Mutating a nanobody against a high-potential iron-sulfur protein

The target, a high-potential iron-sulfur protein from Burkholderiales (possibly one domain of it): MPHHPTRRTLLRALPAVCLPAVGLSPLGAQAQSLPLLQEDNPTARQLGYVADALRVDRQRFTQYAPGQTCRNCELYGGEAADSQGGCQLFYGVEVKAAGWCSAWKPKAP

The starting nanobody: QVQLQESGGGLVQPGGSLRLSCAASGLISNLLAASWYRQAPGKERELVATTYGVNDKTQYADSVKGRFTISRDNAKNTVSLQMNSLKPEDTAVYYCNLRALEDLGLEEYWGQGTQVTVSS

Predicted starting complex, target first:
Amino acid sequence: MPHHPTRRTLLRALPAVCLPAVGLSPLGAQAQSLPLLQEDNPTARQLGYVADALRVDRQRFTQYAPGQTCRNCELYGGEAADSQGGCQLFYGVEVKAAGWCSAWKPKAP
Amino acid sequence: QVQLQESGGGLVQPGGSLRLSCAASGLISNLLAASWYRQAPGKERELVATTYGVNDKTQYADSVKGRFTISRDNAKNTVSLQMNSLKPEDTAVYYCNLRALEDLGLEEYWGQGTQVTVSS
Repeated sequence: MPHHPTRRTLLRALPAVCLPAVGLSPLGAQAQSLPLLQEDNPTARQLGYVADALRVDRQRFTQYAPGQTCRNCELYGGEAADSQGGCQLFYGVEVKAAGWCSAWKPKAP
Repeated sequence: QVQLQESGGGLVQPGGSLRLSCAASGLISNLLAASWYRQAPGKERELVATTYGVNDKTQYADSVKGRFTISRDNAKNTVSLQMNSLKPEDTAVYYCNLRALEDLGLEEYWGQGTQVTVSS
């Protein structure tokens, strides 16, 4: 329930090519995903990142308007159907598409 | 007000090298990320490389990985992009971008761009 901003690197231009695994492992091949940014990350806290925009701290972030989410943020790298994706502010993690932080800015039309 | 000035662009043959530099004209405290973007004619601007102020990690577009190196010199307030093994498809205007955490939230600064042309 604390509110923290976050980022995720762009990086989804990679084709989601799982290895064409011939399941020699005990379990089949798995696609790899990056860990989710935690709201208590220090930079996430400074930016007010929350994984769900409905929990934005509106007393602290008066610029927030309903409808702003990572999904429609210029810095977000996920695709339209993804529930999470990269953010250009953060290395090695993904952010929730439904999230928000104070660095939000609209994608160019 | 911070302003960014890129330098180091130019015309180079395939396989050659260039080093781009981006100098900031004002104090930037609490830098979150420094990036290079590029835009080729008729294409959308794309992220090329980022260095992160918090943990010094770097990240690169797949098309430049292993050929380009981003670095930062805090004493000179500059960000550089060493570009080796250049290819014609690297031809673009290259832009420096800085993002800093300020009292009013995230501040973003863009340079004016420097042209890189790779051509025989």

The site is mostly loops, with a helical edge. Target Leu89, Phe90 and Tyr91 offer a hydrophobic surface to binder Tyr52, with binder Leu32 against Leu89 and Lys57 against Tyr91. In CDR3, Leu101 meets target Gln46 and Leu47, Leu106 meets target Leu47, Leu89 and Ala103, and Glu108 forms a salt bridge with target Lys105. The binder's framework residues Tyr37 and Leu47 rest on target Gln88, Tyr37 with a hydrogen bond.

Both chains are numbered sequentially, without an antibody scheme. All structures here are computed, so every effect on binding is a prediction and not a measurement.

1. The R99H variant seems, in the model, to bind less strongly than the starting design. Binder Arg99 in CDR3 only grazes target Leu75, Gln88 and Leu89. The shorter histidine settles against Leu89 and the nanobody shifts, but these contacts do not explain the loss.

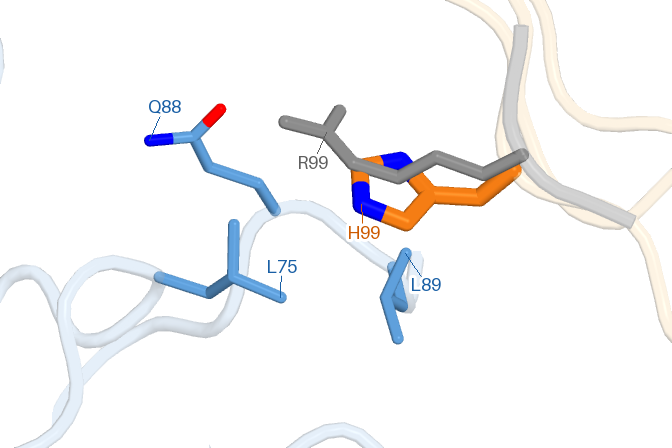
R99H near target Leu75, Gln88 and Leu89, with the old side chain gray, the new one orange and target residues blue. The close-ups each come from a single predicted structure, whose polar contacts are dashed; the text counts only contacts that most of the models share.

2. I28T, compared with the starting design, gives much looser predicted binding. Binder Ile28 in CDR1 has no stable contact with the target, yet the threonine variant cannot be placed reliably. Any effect is presumably indirect.

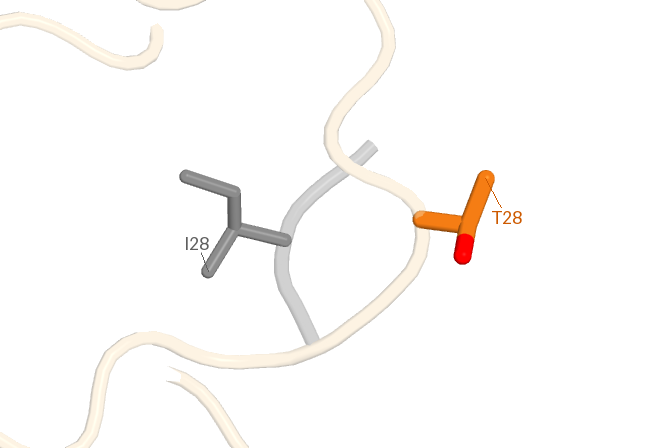
I28T laid onto the earlier design's pose, with no target residue close enough to draw.

3. With K57A/R99M/G105R, the nanobody is predicted to bind less readily. Binder Ala57 still touches target Tyr91, Met99 lies against target Leu75 and Leu89, and Arg105 reaches target Gln63 where glycine had no partner. The pose moves, adding a backbone hydrogen bond from binder Leu104 to target Ser102 but ending the framework's packing on Gln88. No single mutation can be blamed.

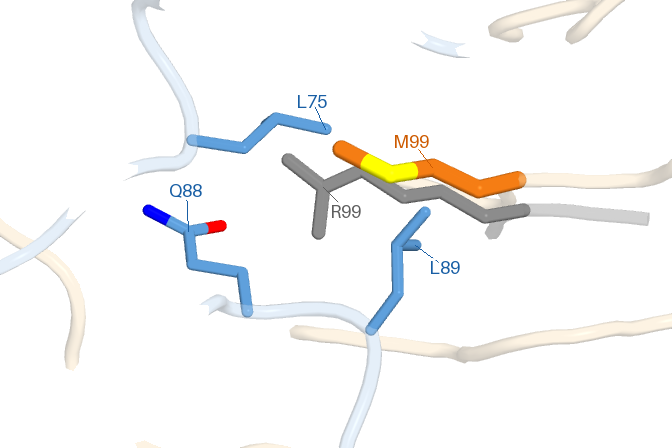
R99M with target Leu75, Gln88 and Leu89.

4. The A33R/K57A/D103G variant is predicted to bind far less strongly than the starting design. Of these binder residues, only Lys57 has a steady partner beforehand, target Tyr91. The variant has no dependable pose, so there are no new contacts to interpret.

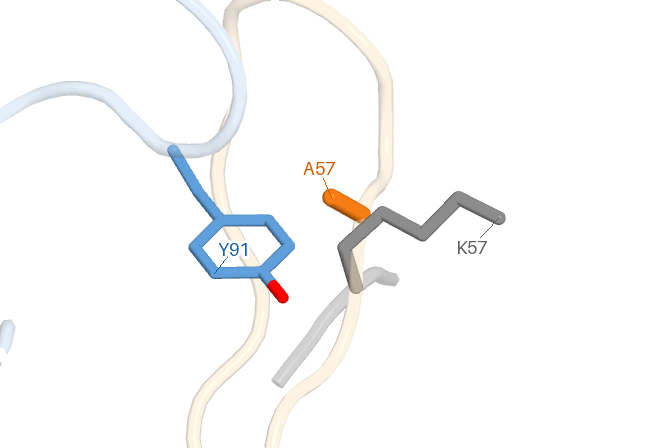
K57A with target Tyr91.

5. A33R/G53A/R99M produces tighter predicted binding and becomes the best design so far. Binder positions 33 and 53 previously had no steady partners. Now Arg33 in CDR1 hydrogen-bonds to the backbone of target Gln88, the backbone of Ala53 in CDR2 bonds to target Thr43, and Met99 rests on target Leu89. The nanobody repositions and gives up its framework contacts with Gln88. In exchange, binder Leu32 reaches target Leu47, and binder Val54 meets target Thr43 and makes a backbone hydrogen bond to target Asn41. This step alone cannot divide the credit.

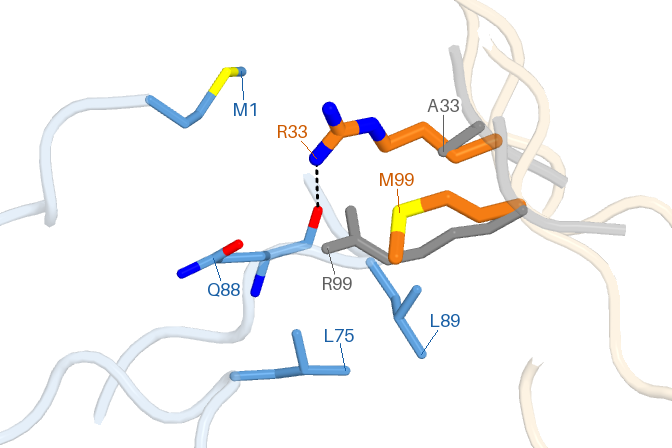
R99M and A33R with target Met1, Leu75, Gln88 and Leu89.

6. Carrying Y52H, the nanobody is expected to bind far less readily than the best design so far. Binder Tyr52 in CDR2 spans target Leu89, Phe90 and Tyr91, and with histidine no convincing pose emerges. A smaller, more polar ring probably covers this hydrophobic patch poorly.

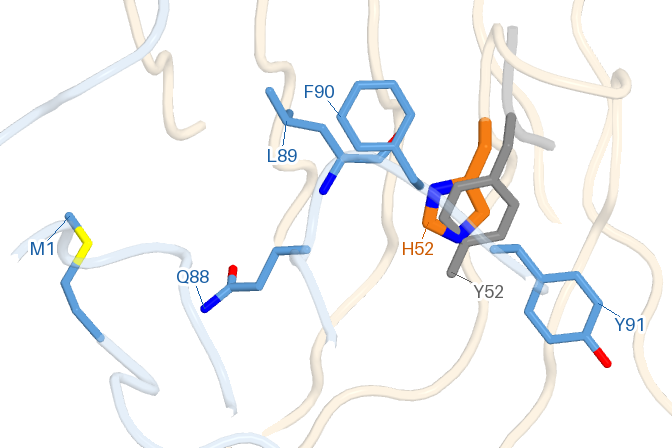
Y52H with target Gln88, Leu89, Phe90 and Tyr91.

7. The L32K/G105P/L106H variant appears in the prediction to bind far less strongly. Beforehand, binder Leu32 contacts target Leu47 and Leu89, Leu106 contacts target Leu89 and Ala103, and Gly105 brushes target Ser102. Afterwards the pose is uncertain. Polar groups on nonpolar surfaces or a proline stiffening CDR3 could each be responsible.

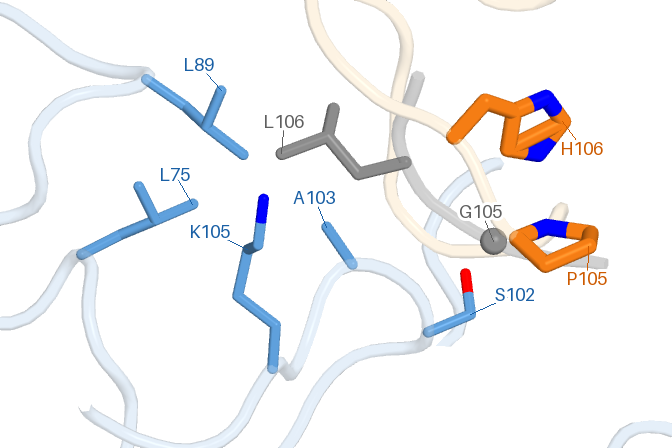
L106H and G105P laid onto the earlier design's pose, with target Leu75, Leu89, Ser102, Ala103 and Lys105.

8. D103N gives roughly equivalent predicted binding and is not carried forward. Neither side chain at this CDR3 position engages the target steadily, so its charge seems to matter little.

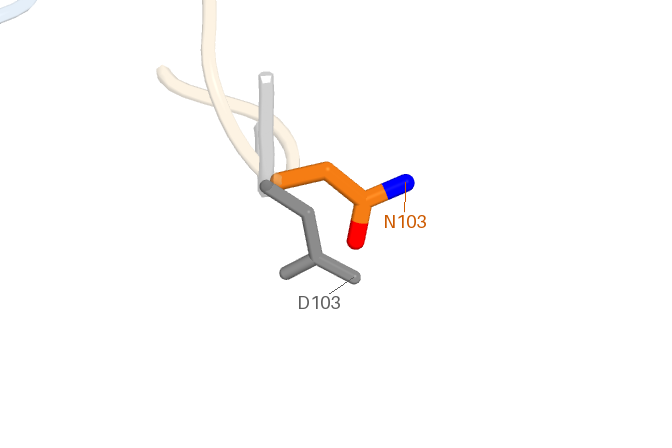
D103N, with no target residue close enough to draw.

9. With the reversion R33A, the nanobody is predicted to bind far less readily. Alanine cannot supply binder Arg33's hydrogen bond to the target Gln88 backbone, and the model no longer settles on a pose. This isolates one mutation from step 5 and suggests that the arrangement depends on the long hydrogen-bond donor.

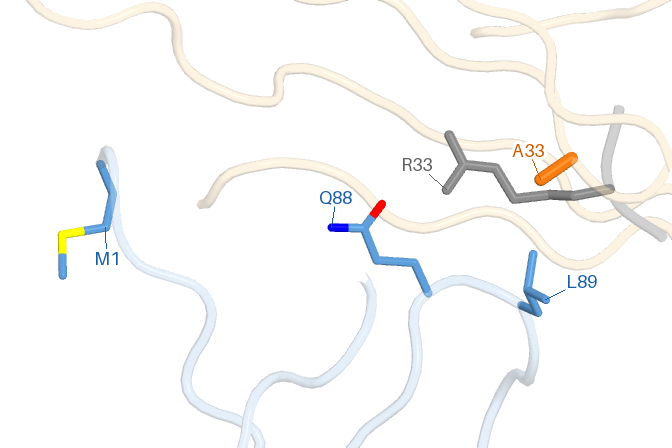
R33A with target Met1, Gln88 and Leu89.

10. The Y52W variant seems, by the computation, to bind far less strongly. Tryptophan keeps tyrosine's contacts with target Leu89, Phe90 and Tyr91 and adds a hydrogen bond to the Gln88 backbone. But the pose shifts, and binder Ala53, Val54 and Asn55 lose their hydrogen bonds to target Thr43, Asn41 and Tyr91, respectively. The bulkier ring probably pushes CDR2 out of register.

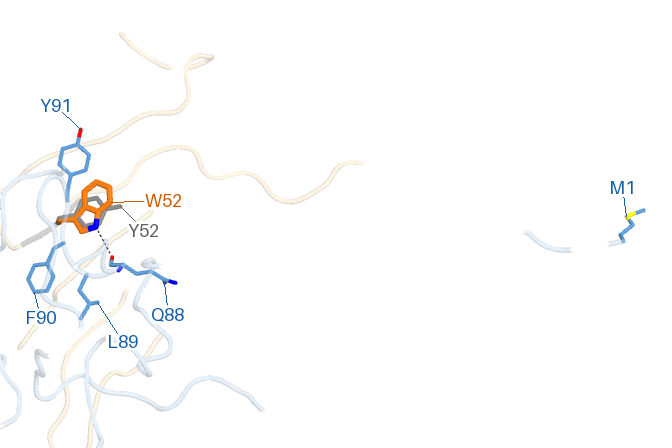
Y52W with target Gln88, Leu89, Phe90 and Tyr91.

11. I28T, now on the step 5 design, produces tighter predicted binding and is carried forward. Neither isoleucine nor threonine has a stable partner on the target, so the contacts do not account for the gain. The contrast with step 2 shows how much a mutation's predicted effect can depend on the surrounding sequence.

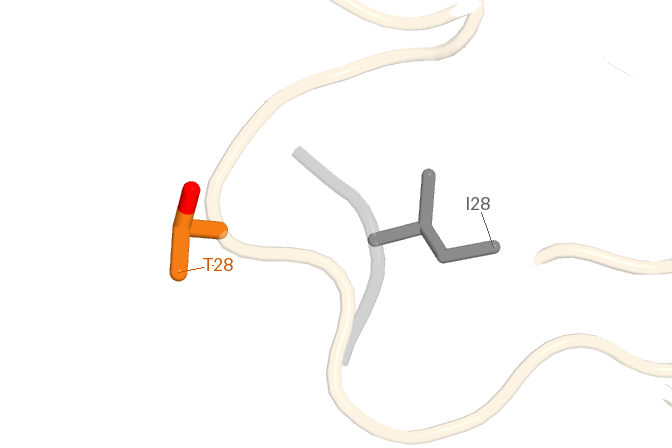
I28T with the old binder laid onto the new pose and no target residue close enough to draw.

12. With R33H, the nanobody is expected to bind less readily than the best design so far. Histidine leans on target Leu89 instead of bonding to the Gln88 backbone, and binder Met99 loses its own contact with Leu89. Like alanine, histidine probably lacks the reach to replace arginine.

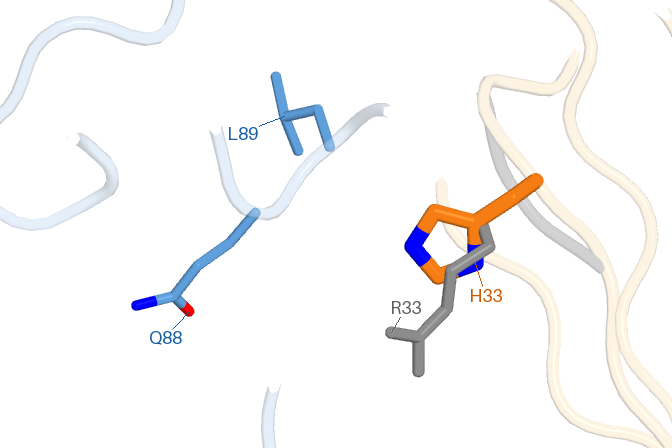
R33H with target Gln88 and Leu89, the old binder laid onto the new pose.

13. The V54N variant is predicted to bind far less strongly. Binder Val54 in CDR2 lies against target Thr43 and Phe90, its backbone bonded to target Asn41. Asparagine keeps only Phe90 and bonds to the target Tyr91 backbone instead. Binder Asn55 gains packing on Tyr91, and Leu106 on target Leu75, without making up the difference. A small polar side chain seems ill suited to this partly hydrophobic spot.

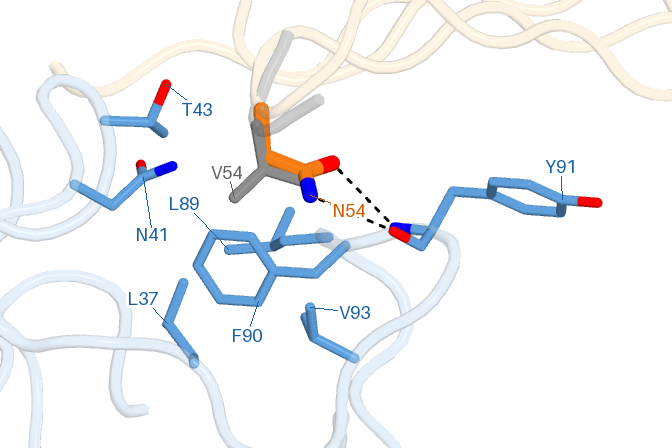
V54N with target Asn41, Thr43, Phe90 and Tyr91.

14. V54I, compared with the best design so far, gives looser predicted binding. Isoleucine touches target Leu37 and Asn41 as well as Thr43 and Phe90, but the backbone hydrogen bond to Asn41 is gone. A little extra hydrophobic surface apparently does not pay for it.

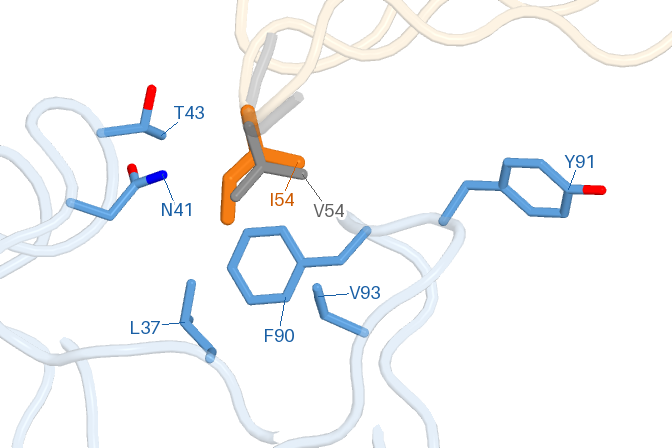
V54I with target Leu37, Asn41, Thr43 and Phe90.

15. Carrying V54Y, the nanobody is predicted to bind more readily, and this becomes the best design so far. Tyrosine also gives up the backbone bond to target Asn41, along with the Thr43 contact, but it spreads over target Leu37, Asn41, Phe90 and Val93. Binder Asn55 switches its hydrogen bond from the Tyr91 backbone to Asn41. Binder Leu106 gains target Leu75, while it and Met99 leave Leu89. Reaching Val93 and restoring a bond to Asn41 plausibly set tyrosine apart from isoleucine and asparagine.

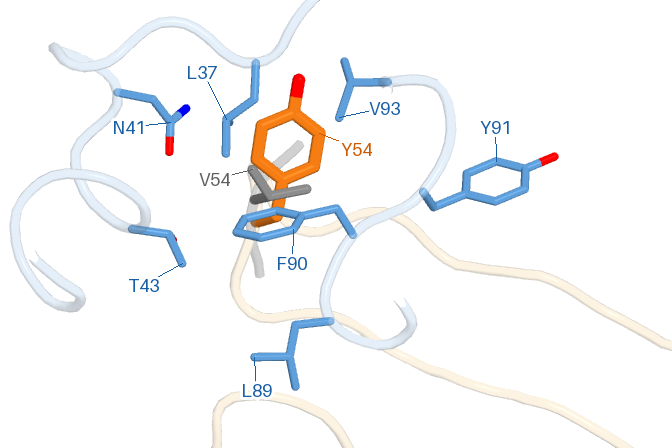
V54Y with target Leu37, Asn41, Thr43, Phe90 and Val93.

16. The Y52R/K57S/T58D variant seems in the model to bind less strongly than the best design so far. Binder Arg52 keeps tyrosine's contacts with target Leu89, Phe90 and Tyr91 and bonds to the Gln88 backbone. Ser57 still touches Tyr91, Asp58 loses threonine's faint contact with it, and binder Tyr54 picks up target Thr43. Trading an aromatic ring for a charged group on this patch may be costly, but the mutations cannot be separated.

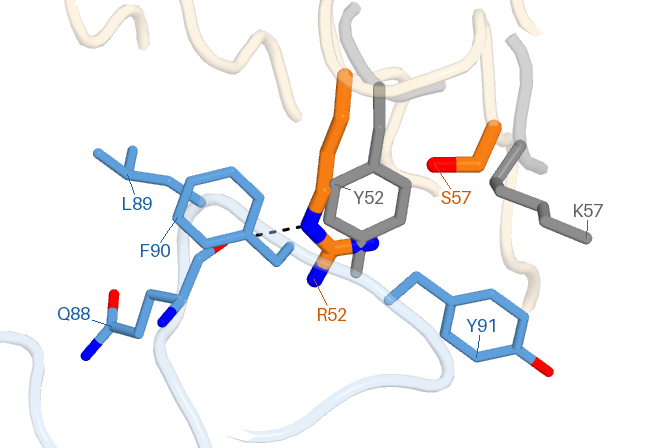
Y52R and K57S with target Gln88, Leu89, Phe90 and Tyr91.

17. L32H produces much looser predicted binding. Binder Leu32 bridges target Leu47 and Leu89. Histidine stays on Leu89 and bonds to its backbone, and binder Leu106 regains Leu89, but the contact with target Leu47 is lost. The gap between these leucines probably prefers an aliphatic side chain.

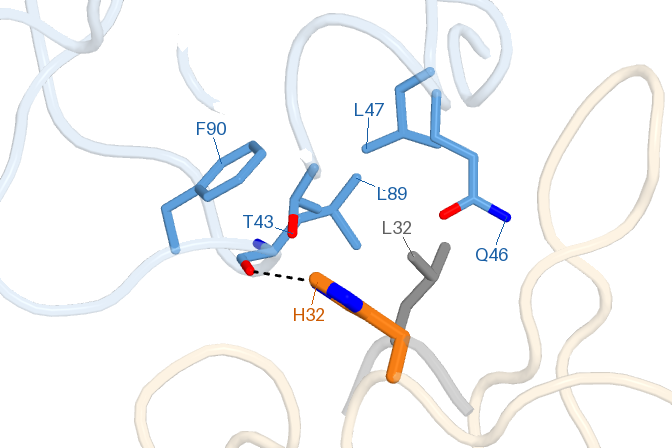
L32H with target Leu47 and Leu89 among the surrounding residues.

The best design overall comes from step 15 and carries I28T/A33R/G53A/V54Y/R99M. Its modelled interface is confident, and it is predicted to bind far better than the start.

Its sequence: QVQLQESGGGLVQPGGSLRLSCAASGLTSNLLRASWYRQAPGKERELVATTYAYNDKTQYADSVKGRFTISRDNAKNTVSLQMNSLKPEDTAVYYCNLMALEDLGLEEYWGQGTQVTVSS

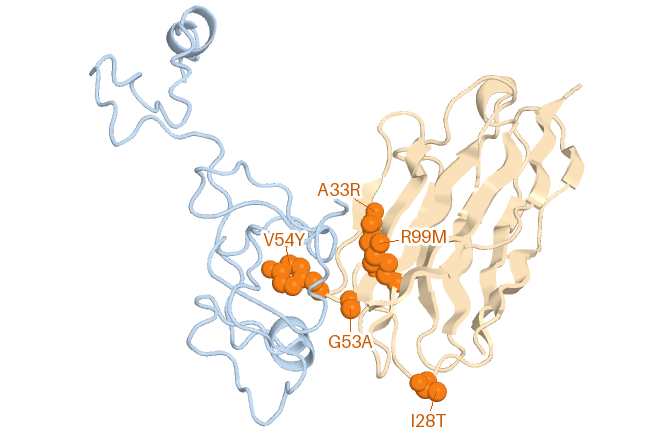
The final complex, with the target pale blue, the binder pale orange and side chains that differ from the start as orange spheres.

The predictions favor a binder that covers the target's Leu89, Phe90 and Tyr91 with well-fitted hydrophobic side chains. In CDR2, that means tyrosine at 52 across this patch and tyrosine at 54 reaching target Leu37 and Val93. Beside them, binder Asn55 bonds to target Asn41, and Lys57 and Gln59 lie against Tyr91. In CDR1, they favor leucine at 32 between target Leu47 and Leu89, and arginine at 33, although its bond to the Gln88 backbone is not among the final model's main contacts. In CDR3, Leu101 and Leu106 cover target Ala103, with Leu106 also on Leu75. Threonine at 28 helps only in the later background, and binder Ala53 and Met99 are never tested alone.

The predictions argue against histidine at binder position 32, histidine or tryptophan at 52, alanine or histidine at 33 in the shifted pose, and asparagine or isoleucine at 54. Above all, they disfavor gaining a new hydrogen bond at the expense of existing hydrophobic packing or the seating of CDR2.